The target was a polymerase beta nucleotidyltransferase domain-containing protein from Butyrivibrio, or possibly one domain of it. Its site spanned helices, strands and loops, with hydrophobic side chains set among charged ones. The binder was an antibody Fv, with its heavy chain (HC) and light chain (LC) each numbered sequentially. All structures and binding effects were computed, and none was measured.

Target sequence: MMIATKYSIKEIKDMVRSLVEKYSADGAVIFGSYARGDATEDSDIDVMIIGGQYFDPTDVFCIADELYDISGKQVDVYEEREIDRNSEFFRNILKDGVKV

Starting Fv: VH: EVKLHQSGAELVNPGASVKISCKAPGYLSKSKTMEWVKQRPGHGLEWIGEINTSSGKTNYNEKFKDKATFTADTSSNTAYMQLSSLTSDDSAVYYCAKMTDDYWGQGTTVTVSS VL: DIELTQSPSSMYASLGERVTITCKASQDIDYYLNWFQQKPGKSPKTLIYHAMILNDGVPSRFSGSGSGQDYSLIISSLEFEDMGIYYCLQATKSSLTFGGGTKLELK

Structure prediction before any mutation:
């Protein structure tokens, strides 16, 4: 179920932070329209997890499901190691991303 | 709000041990890692290691594995570092931290007397 | 261990000047590089996470760049409060290493 709601960046950070803590990730970066400040009511939530030493990469799926349940929005959740380091996509996340 | 509060300065004899505390109310209940950093004048910053406070698992910089011992008491929200067999090279300021979150203690100065 | 070579070890700069501090790693560290500032008598402050991401409250005149083995911290227009010592840190999996530091002084 998708909800036509525009969250503030602070609201997105708070939701993501709780999941970072729950799943023992090192941190997270919000990217996409919410990070750029041009999100609309229909915008997805885009998150890159910095998993770190204690994070189980398969928990990305649990994080995505819970973030969907909390927010009601379509979400894209990546763990950083699954992203091609040479891609423009990755470099844009680092340039434009907002640290959670 | 996370605040890291370290125990006070220590003046100790060579060969002794010292135990530095780092109180982290709100942090240790929410986060699972505490790091320790050494700063000696003229030598910059050195990472000593870290402890996962829920599992007790430690990861030491090889240089410090026979010098430092980390423990944590989650019921008191306190992490500890013990330094053993102190020499003048151990005279430094020591920080507890979660560096990626910009959480730093105020530092604890250890002075090993001659 | 991965060694970090910071350059310069010290420098003088004028207010408004663009300042660049470099950090070279002995091997590819894949953006696992952080930048710190330390003012006299104070604890370090984390400026940049994961090579390029500014921490909250860090002025926009600070930026990070680089990849692989070669990274830079840039201050676009130096301000008086930017004086201090800057450190890079590699944060790969099991071992963390600081650079030797760069002391930045007003000219």
């Amino acid at each position: 179920m998708m909800i036509a709601t525009k969250y503030s960046i602070k609201e997105i950070k708070d939701m993501v932070r709780s999941l970072v803590e729950k799943y023992s990730a090192d941190g997270a970066v919000i990217f996409g329209s919410y990070a750029r400040g041009d999100a609309t009511e229909d915008s997805d939530i885009d998150v890159m997890i910095i998993g770190g030493q204690y994070f189980d990469p398969t928990d990305v799926f649990c994080i995505a499901d819970e973030l969907y349940d909390i927010s009601g929005k379509q979400v894209d959740v990546y763990e950083e190691r699954e992203i091609d380091r040479n891609s423009e996509f990755f470099r844009n996340i680092l340039k434009d991303g907002v640290k959670v | 709000e996370v605040k890291l509060h370290q125990s006070g300065a220590e003046l100790v004899n060579p060969g002794a041990s010292v135990k530095i505390s780092c109180k982290a109310p709100g942090y240790l209940s929410k986060s699972k890692t505490m790091e320790w950093v050494k700063q000696r004048p003229g030598h910059g910053l050195e990472w000593i290691g870290e402890i996962n406070t829920s599992s007790g698992k430690t990861n030491y910089n090889e240089k410090f594995k026979d010098k430092a011992t980390f423990t944590a008491d989650t019921s008191s929200n306190t992490a500890y570092m013990q330094l053993s067999s102190l020499t003048s090279d151990d005279s430094a300021v020591y920080y507890c931290a979660k560096m990626t979150d910009d959480y730093w203690g105020q530092g604890t100065t250890v002075t090993v007397s001659s | 261990d991965i060694e970090l070579t910071q350059s310069p070890s010290s420098m003088y700069a004028s207010l408004g000047e663009r300042v660049t501090i470099t950090c070279k790693a002995s091997q590819d560290i894949d953006y696992y590089l952080n930048w710190f500032q330390q003012k006299p008598g104070k604890s370090p402050k984390t400026l940049i996470y994961h090579a390029m991401i500014l921490n909250d409250g860090v002025p926009s005149r600070f930026s990070g760049s680089g990849s692989g083995q070669d990274y830079s911290l840039i201050i676009s227009s130096l301000e008086f409060e930017d004086m201090g010592i800057y450190y890079c840190l590699q944060a790969t999996k099991s071992s963390l290493t600081f650079g030797g530091g760069t002391k930045l002084e007003l000219k």

The LC supplied most of the starting interface, meeting a hydrophobic patch of target Val29, Ile50, Phe90 and Leu94 and the charged Lys13, Glu80, Arg85 and Lys99. HC Thr100 and Asp101 also engaged Lys99. Each variant was built on and compared with the template, the best design up to that point.

LC Y32V/I53N scored far below the template and could not be placed reliably on the target. In CDR-L1, Tyr32 had hydrogen-bonded to target Glu80, while Ile53 in CDR-L2 had rested against Val29, Leu94 and Lys99. Valine lacks the hydroxyl and asparagine is polar, so either change could have been responsible.

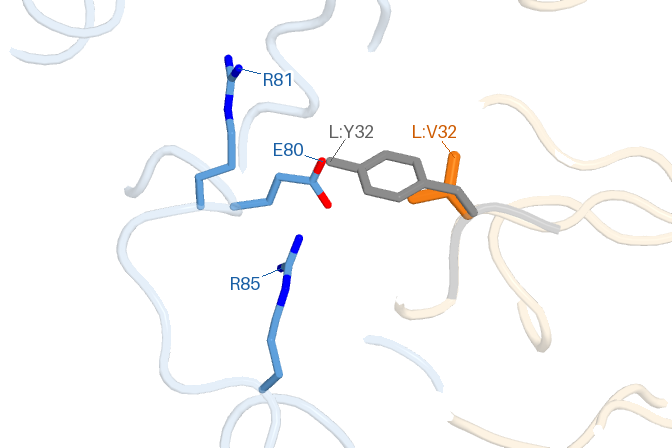
LC Y32V, overlaid on the template's pose, is shown near target Glu80, Arg81 and Arg85 (old side chain gray, new orange, target residues blue). Throughout, dashed lines are the polar contacts of just the one model drawn; a bond that most other predictions lack is treated as absent in the text.

LC D30T/Y31H was predicted to be strongly deleterious, and its binding mode was uncertain. Asp30 had formed a salt bridge with target Arg85, and Tyr31 had lain against Phe90 and Leu94. Threonine carries no charge, and the smaller, more polar histidine may suit that hydrophobic surface less well.

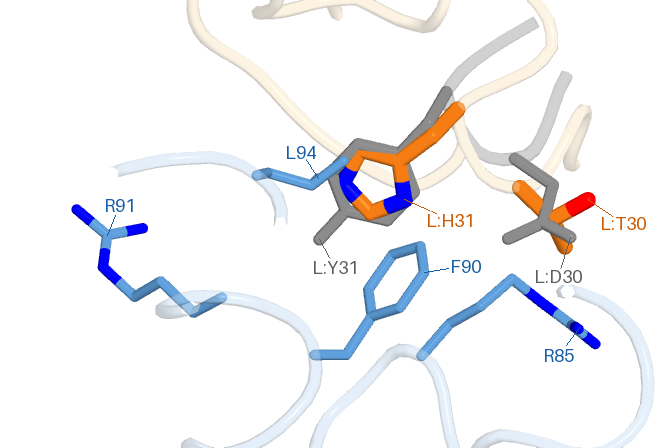
LC D30T/Y31H is shown with target Arg85, Phe90, Arg91 and Leu94.

LC D30V/I53V was expected to be a much weaker binder, with no dependable docking geometry. Valine at 30 could not pair with target Arg85, while valine at 53 stayed hydrophobic but was one carbon smaller. The pair did not separate these effects.

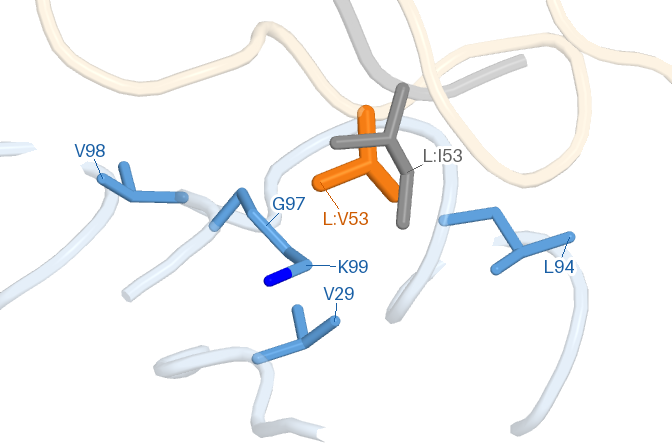
LC I53V is shown with target Val29, Leu94, Gly97, Val98 and Lys99.

HC N52S with LC Y49L was predicted to be neutral. At LC framework position 49, leucine kept tyrosine's contact with target Lys99 but not with Ile50. In CDR-H2, where Asn52 had made no persistent contact, serine met target Tyr54. The HC also gained packing from Lys32 and Thr33 and a salt bridge from Lys98 to target Asp26, perhaps offsetting the loss of the LC Asp30 and Tyr32 bonds.

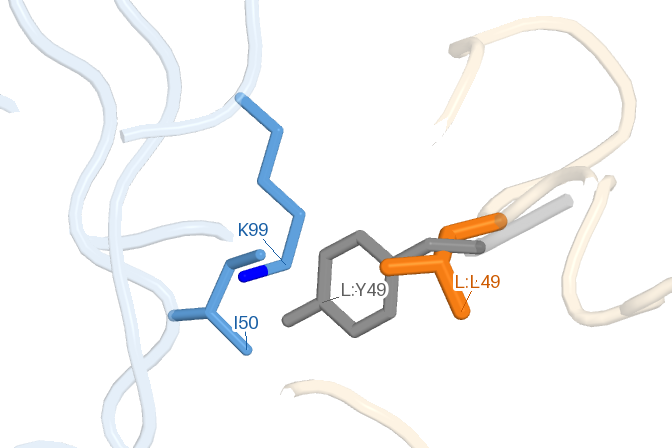
LC Y49L is shown with target Ile50 and Lys99.

HC N52D with LC Y49R scored far lower than the template and yielded no trustworthy complex. Arginine replaced a ring that had lain on target Ile50 and Lys99, and may have been repelled by the lysine. A cost from the new HC charge could not be excluded.

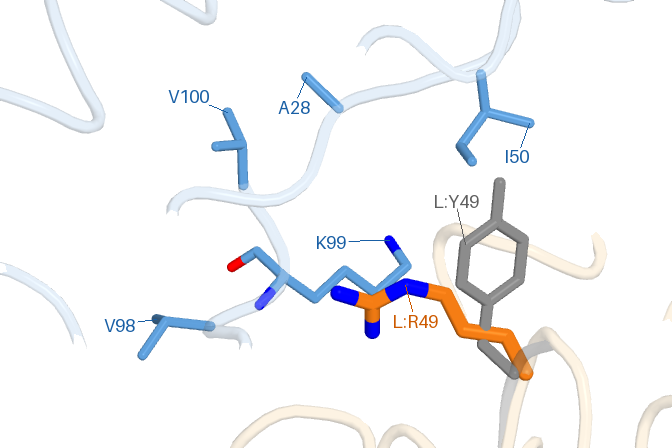
LC Y49R, overlaid on the template's pose, is shown with target Ala28, Ile50, Val98, Lys99 and Val100.

HC N52Y with LC D56N scored about level with the template. HC Tyr52 stacked against and hydrogen-bonded to target Tyr54, whereas LC Asn56 only grazed Lys13, with which aspartate had formed a salt bridge. The gain and loss may have cancelled.

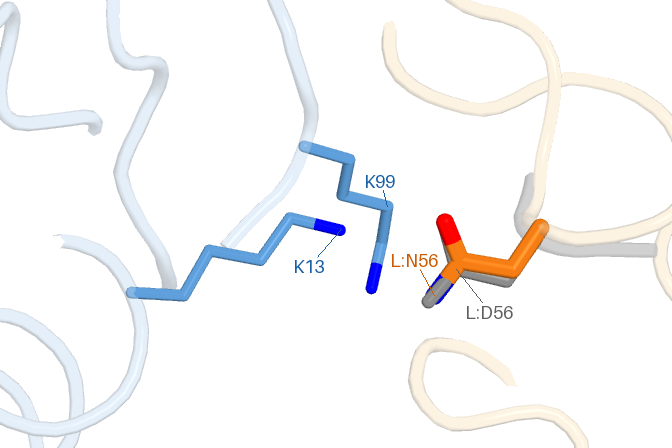
LC D56N is shown with target Lys13 and Lys99.

HC E50T with LC N55A was expected to be a weaker binder. HC position 50 made no lasting target contact as either residue, and LC Ala55 lost only a marginal contact with target Lys99. The contacts offered little explanation.

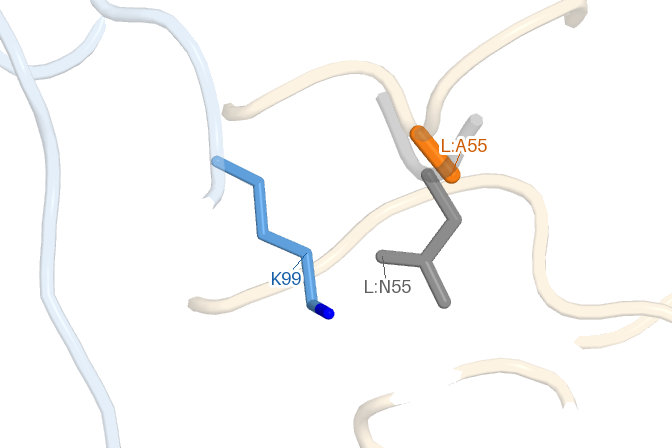
LC N55A is shown with target Lys99.

For HC K57T with LC N55Y, the predicted effect was neutral. HC Thr57 gave up a faint contact with target Tyr54. LC Tyr55 packed against Lys99, but the salt bridge from HC Asp101 to that lysine disappeared, suggesting an even exchange.

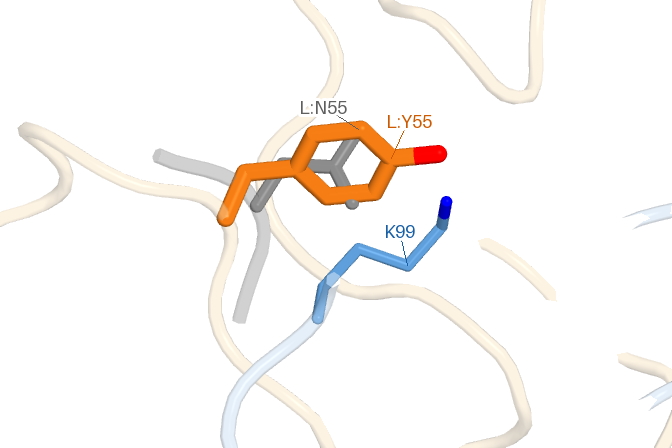
LC N55Y is shown with target Lys99.

LC Y32N/I53S was predicted to be highly deleterious and left the Fv without a well-defined position. Asparagine was probably too short to reproduce the tyrosine's bond to target Glu80, and serine offered little hydrophobic surface to Val29 and Leu94.

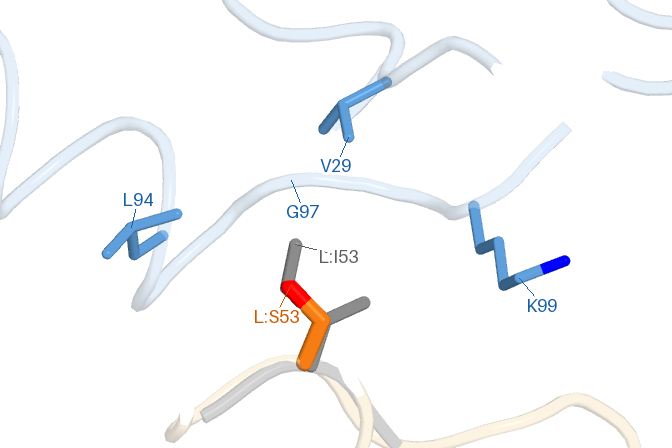
LC I53S, overlaid on the template's pose, is shown with target Val29, Leu94, Gly97 and Lys99.

LC I53V/N55D scored above the template and replaced it. Asp55 formed a salt bridge with target Lys99, which asparagine had only brushed, while HC Asp101 lost its own. Val53 kept Leu94 and Lys99 and exchanged Val29 for Val98, and LC His50 gained contact with Leu94. Valine was thus tolerated at 53, which pointed to D30V as the likelier problem in D30V/I53V, although Asp55 might have compensated here.

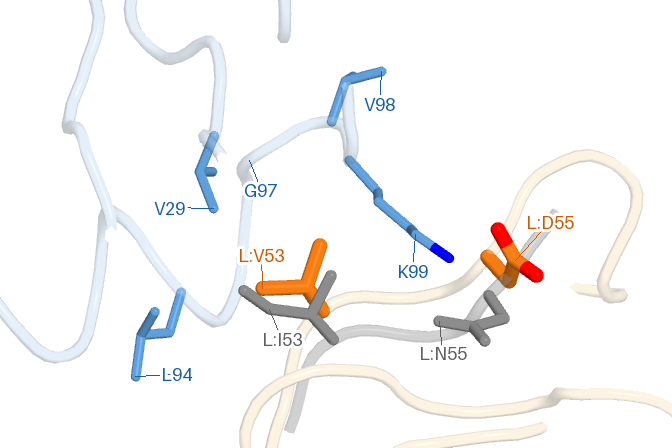
LC I53V/N55D is shown with target Val29, Leu94, Gly97, Val98 and Lys99.

HC S31K with LC T92A was predicted to be beneficial, and both changes were carried forward. Neither original residue had held a steady contact. In CDR-H1, Lys31 lay along target Arg17 despite their like charges, and in CDR-L3, Ala92 just reached Gln53. LC Tyr31 gained contact with Arg85, and LC Tyr32 packed against Gly52 and hydrogen-bonded to its backbone. The benefit may have come partly from this closer fit of CDR-L1.

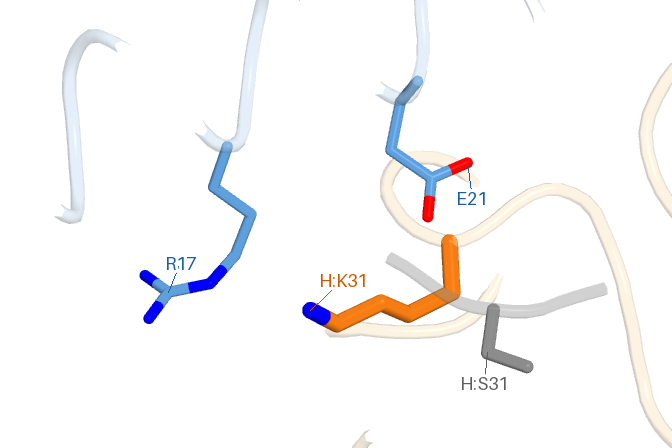
HC S31K is shown with target Arg17 and Glu21.

LC D56Y/K93R scored below the template. Tyr56 made no stable contact in place of the salt bridge to target Lys13, and Arg93, like lysine, only skimmed Gln53. LC Tyr49 also lost a hydrogen bond to the Gly27 backbone. These losses plausibly outweighed the relief of the charge clash between HC Lys31 and Arg17.

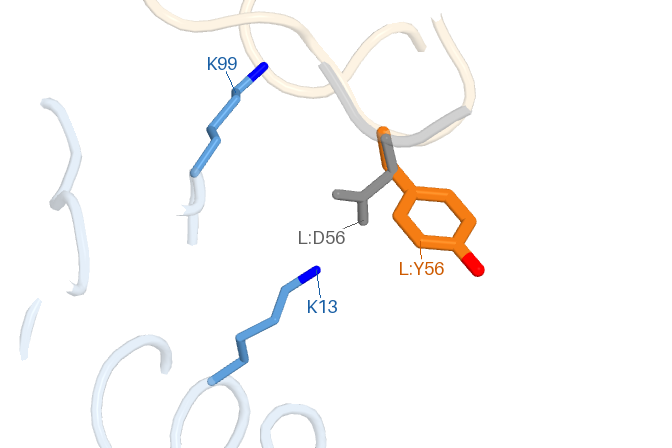
LC D56Y is shown with target Lys13 and Lys99.

HC K30P with LC D55N left predicted binding about unchanged. Reverting to Asn55 removed the salt bridge to target Lys99, and LC Tyr49 lost its bond to Gly27. However, HC Pro30 packed against Arg17, whereas lysine had only grazed Glu21. HC Lys32 now met Glu21 and the Lys31 charge clash eased, so the HC may have made up the difference.

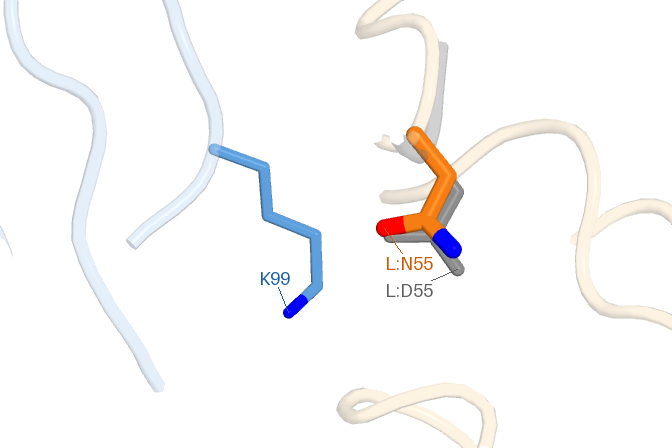
LC D55N is shown with target Lys99.

LC V53Q/S94L was expected to be a far weaker binder, and no reliable pose emerged. Glutamine introduced a polar amide where valine had contacted target Leu94 and Lys99, consistent with the other polar changes at 53. Leucine also added bulk where LC Ser94 had lightly touched Gln53 and Tyr54.

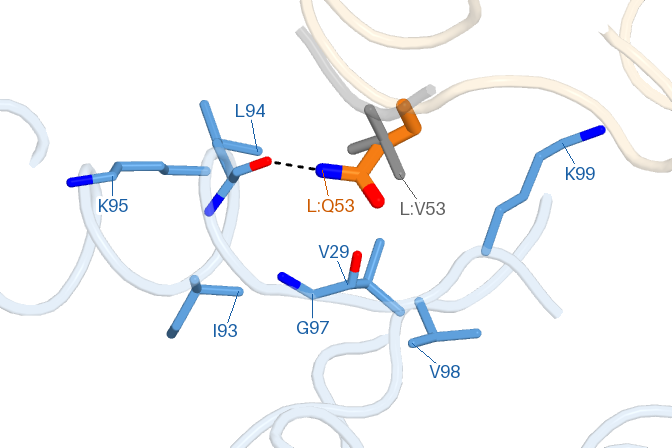
LC V53Q is shown with target Val29, Ile93, Leu94, Lys95, Gly97, Val98 and Lys99.

LC D30G/Y32A scored far below the template, with its placement unresolved. Tyr32 had packed against target Ile50 and Gly52 and hydrogen-bonded to Glu80, Arg81 and the Gly52 backbone, a network that alanine could not supply. Glycine removed the charge that had paired with Arg85, and any relief of repulsion from Glu80 was apparently insufficient.

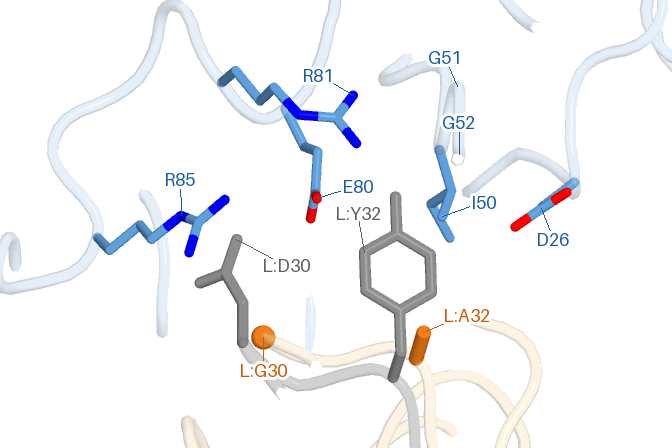
LC D30G/Y32A is shown with target Asp26, Ile50, Gly51, Gly52, Glu80, Arg81 and Arg85.

HC K31Y with LC A92S was expected to be a stronger binder and became the template. HC Tyr31 kept the packing against target Arg17 without a positive charge, a plausible advantage, and HC Lys32 gained a hydrogen bond to the Glu21 backbone. LC Ser92 made no consistent contact, and LC Tyr31 no longer touched Arg85.

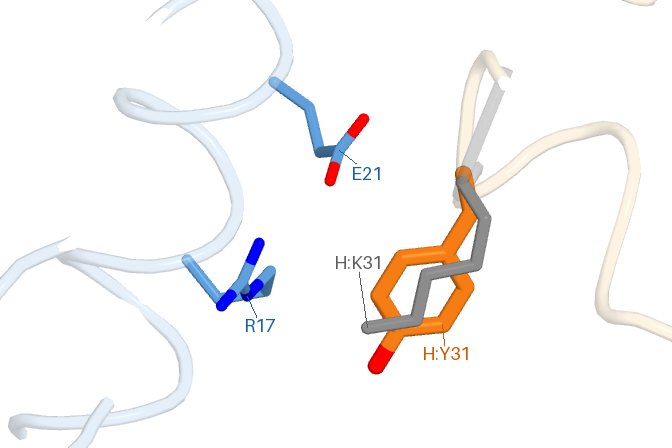
HC K31Y is shown with target Arg17 and Glu21.

This variant was the best overall, carrying HC S31Y and LC I53V/N55D/T92S relative to the start. It scored far above the starting Fv, and its interface was predicted with confidence.

Final Fv: VH: EVKLHQSGAELVNPGASVKISCKAPGYLSKYKTMEWVKQRPGHGLEWIGEINTSSGKTNYNEKFKDKATFTADTSSNTAYMQLSSLTSDDSAVYYCAKMTDDYWGQGTTVTVSS VL: DIELTQSPSSMYASLGERVTITCKASQDIDYYLNWFQQKPGKSPKTLIYHAMVLDDGVPSRFSGSGSGQDYSLIISSLEFEDMGIYYCLQASKSSLTFGGGTKLELK

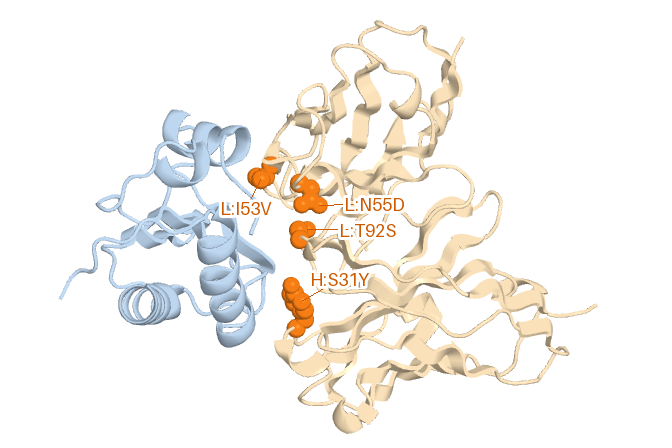
The final complex is shown with the target in pale blue, the Fv in pale orange and side chains that differ from the start as orange spheres.

Because changes were made in pairs, the preferences at single positions remained inferences. The predictions favored an interface carried by CDR-L1 and CDR-L2, with tyrosine at LC 32 bonding to target Glu80, Arg81 and Gly52, tyrosine at LC 31 covering Phe90 and Leu94, and a compact hydrophobic residue at LC 53 against Leu94 and Lys99. Aspartates at LC 30, 55 and 56 suited Arg85, Lys99 and Lys13, although the latter two could be given up alongside new HC contacts. LC 49 accepted tyrosine or leucine, and an uncharged ring at HC 31 suited Arg17. The predictions argued against replacing LC Asp30, shrinking LC Tyr32, placing polar residues at LC 53, or putting a positive charge beside target Lys99.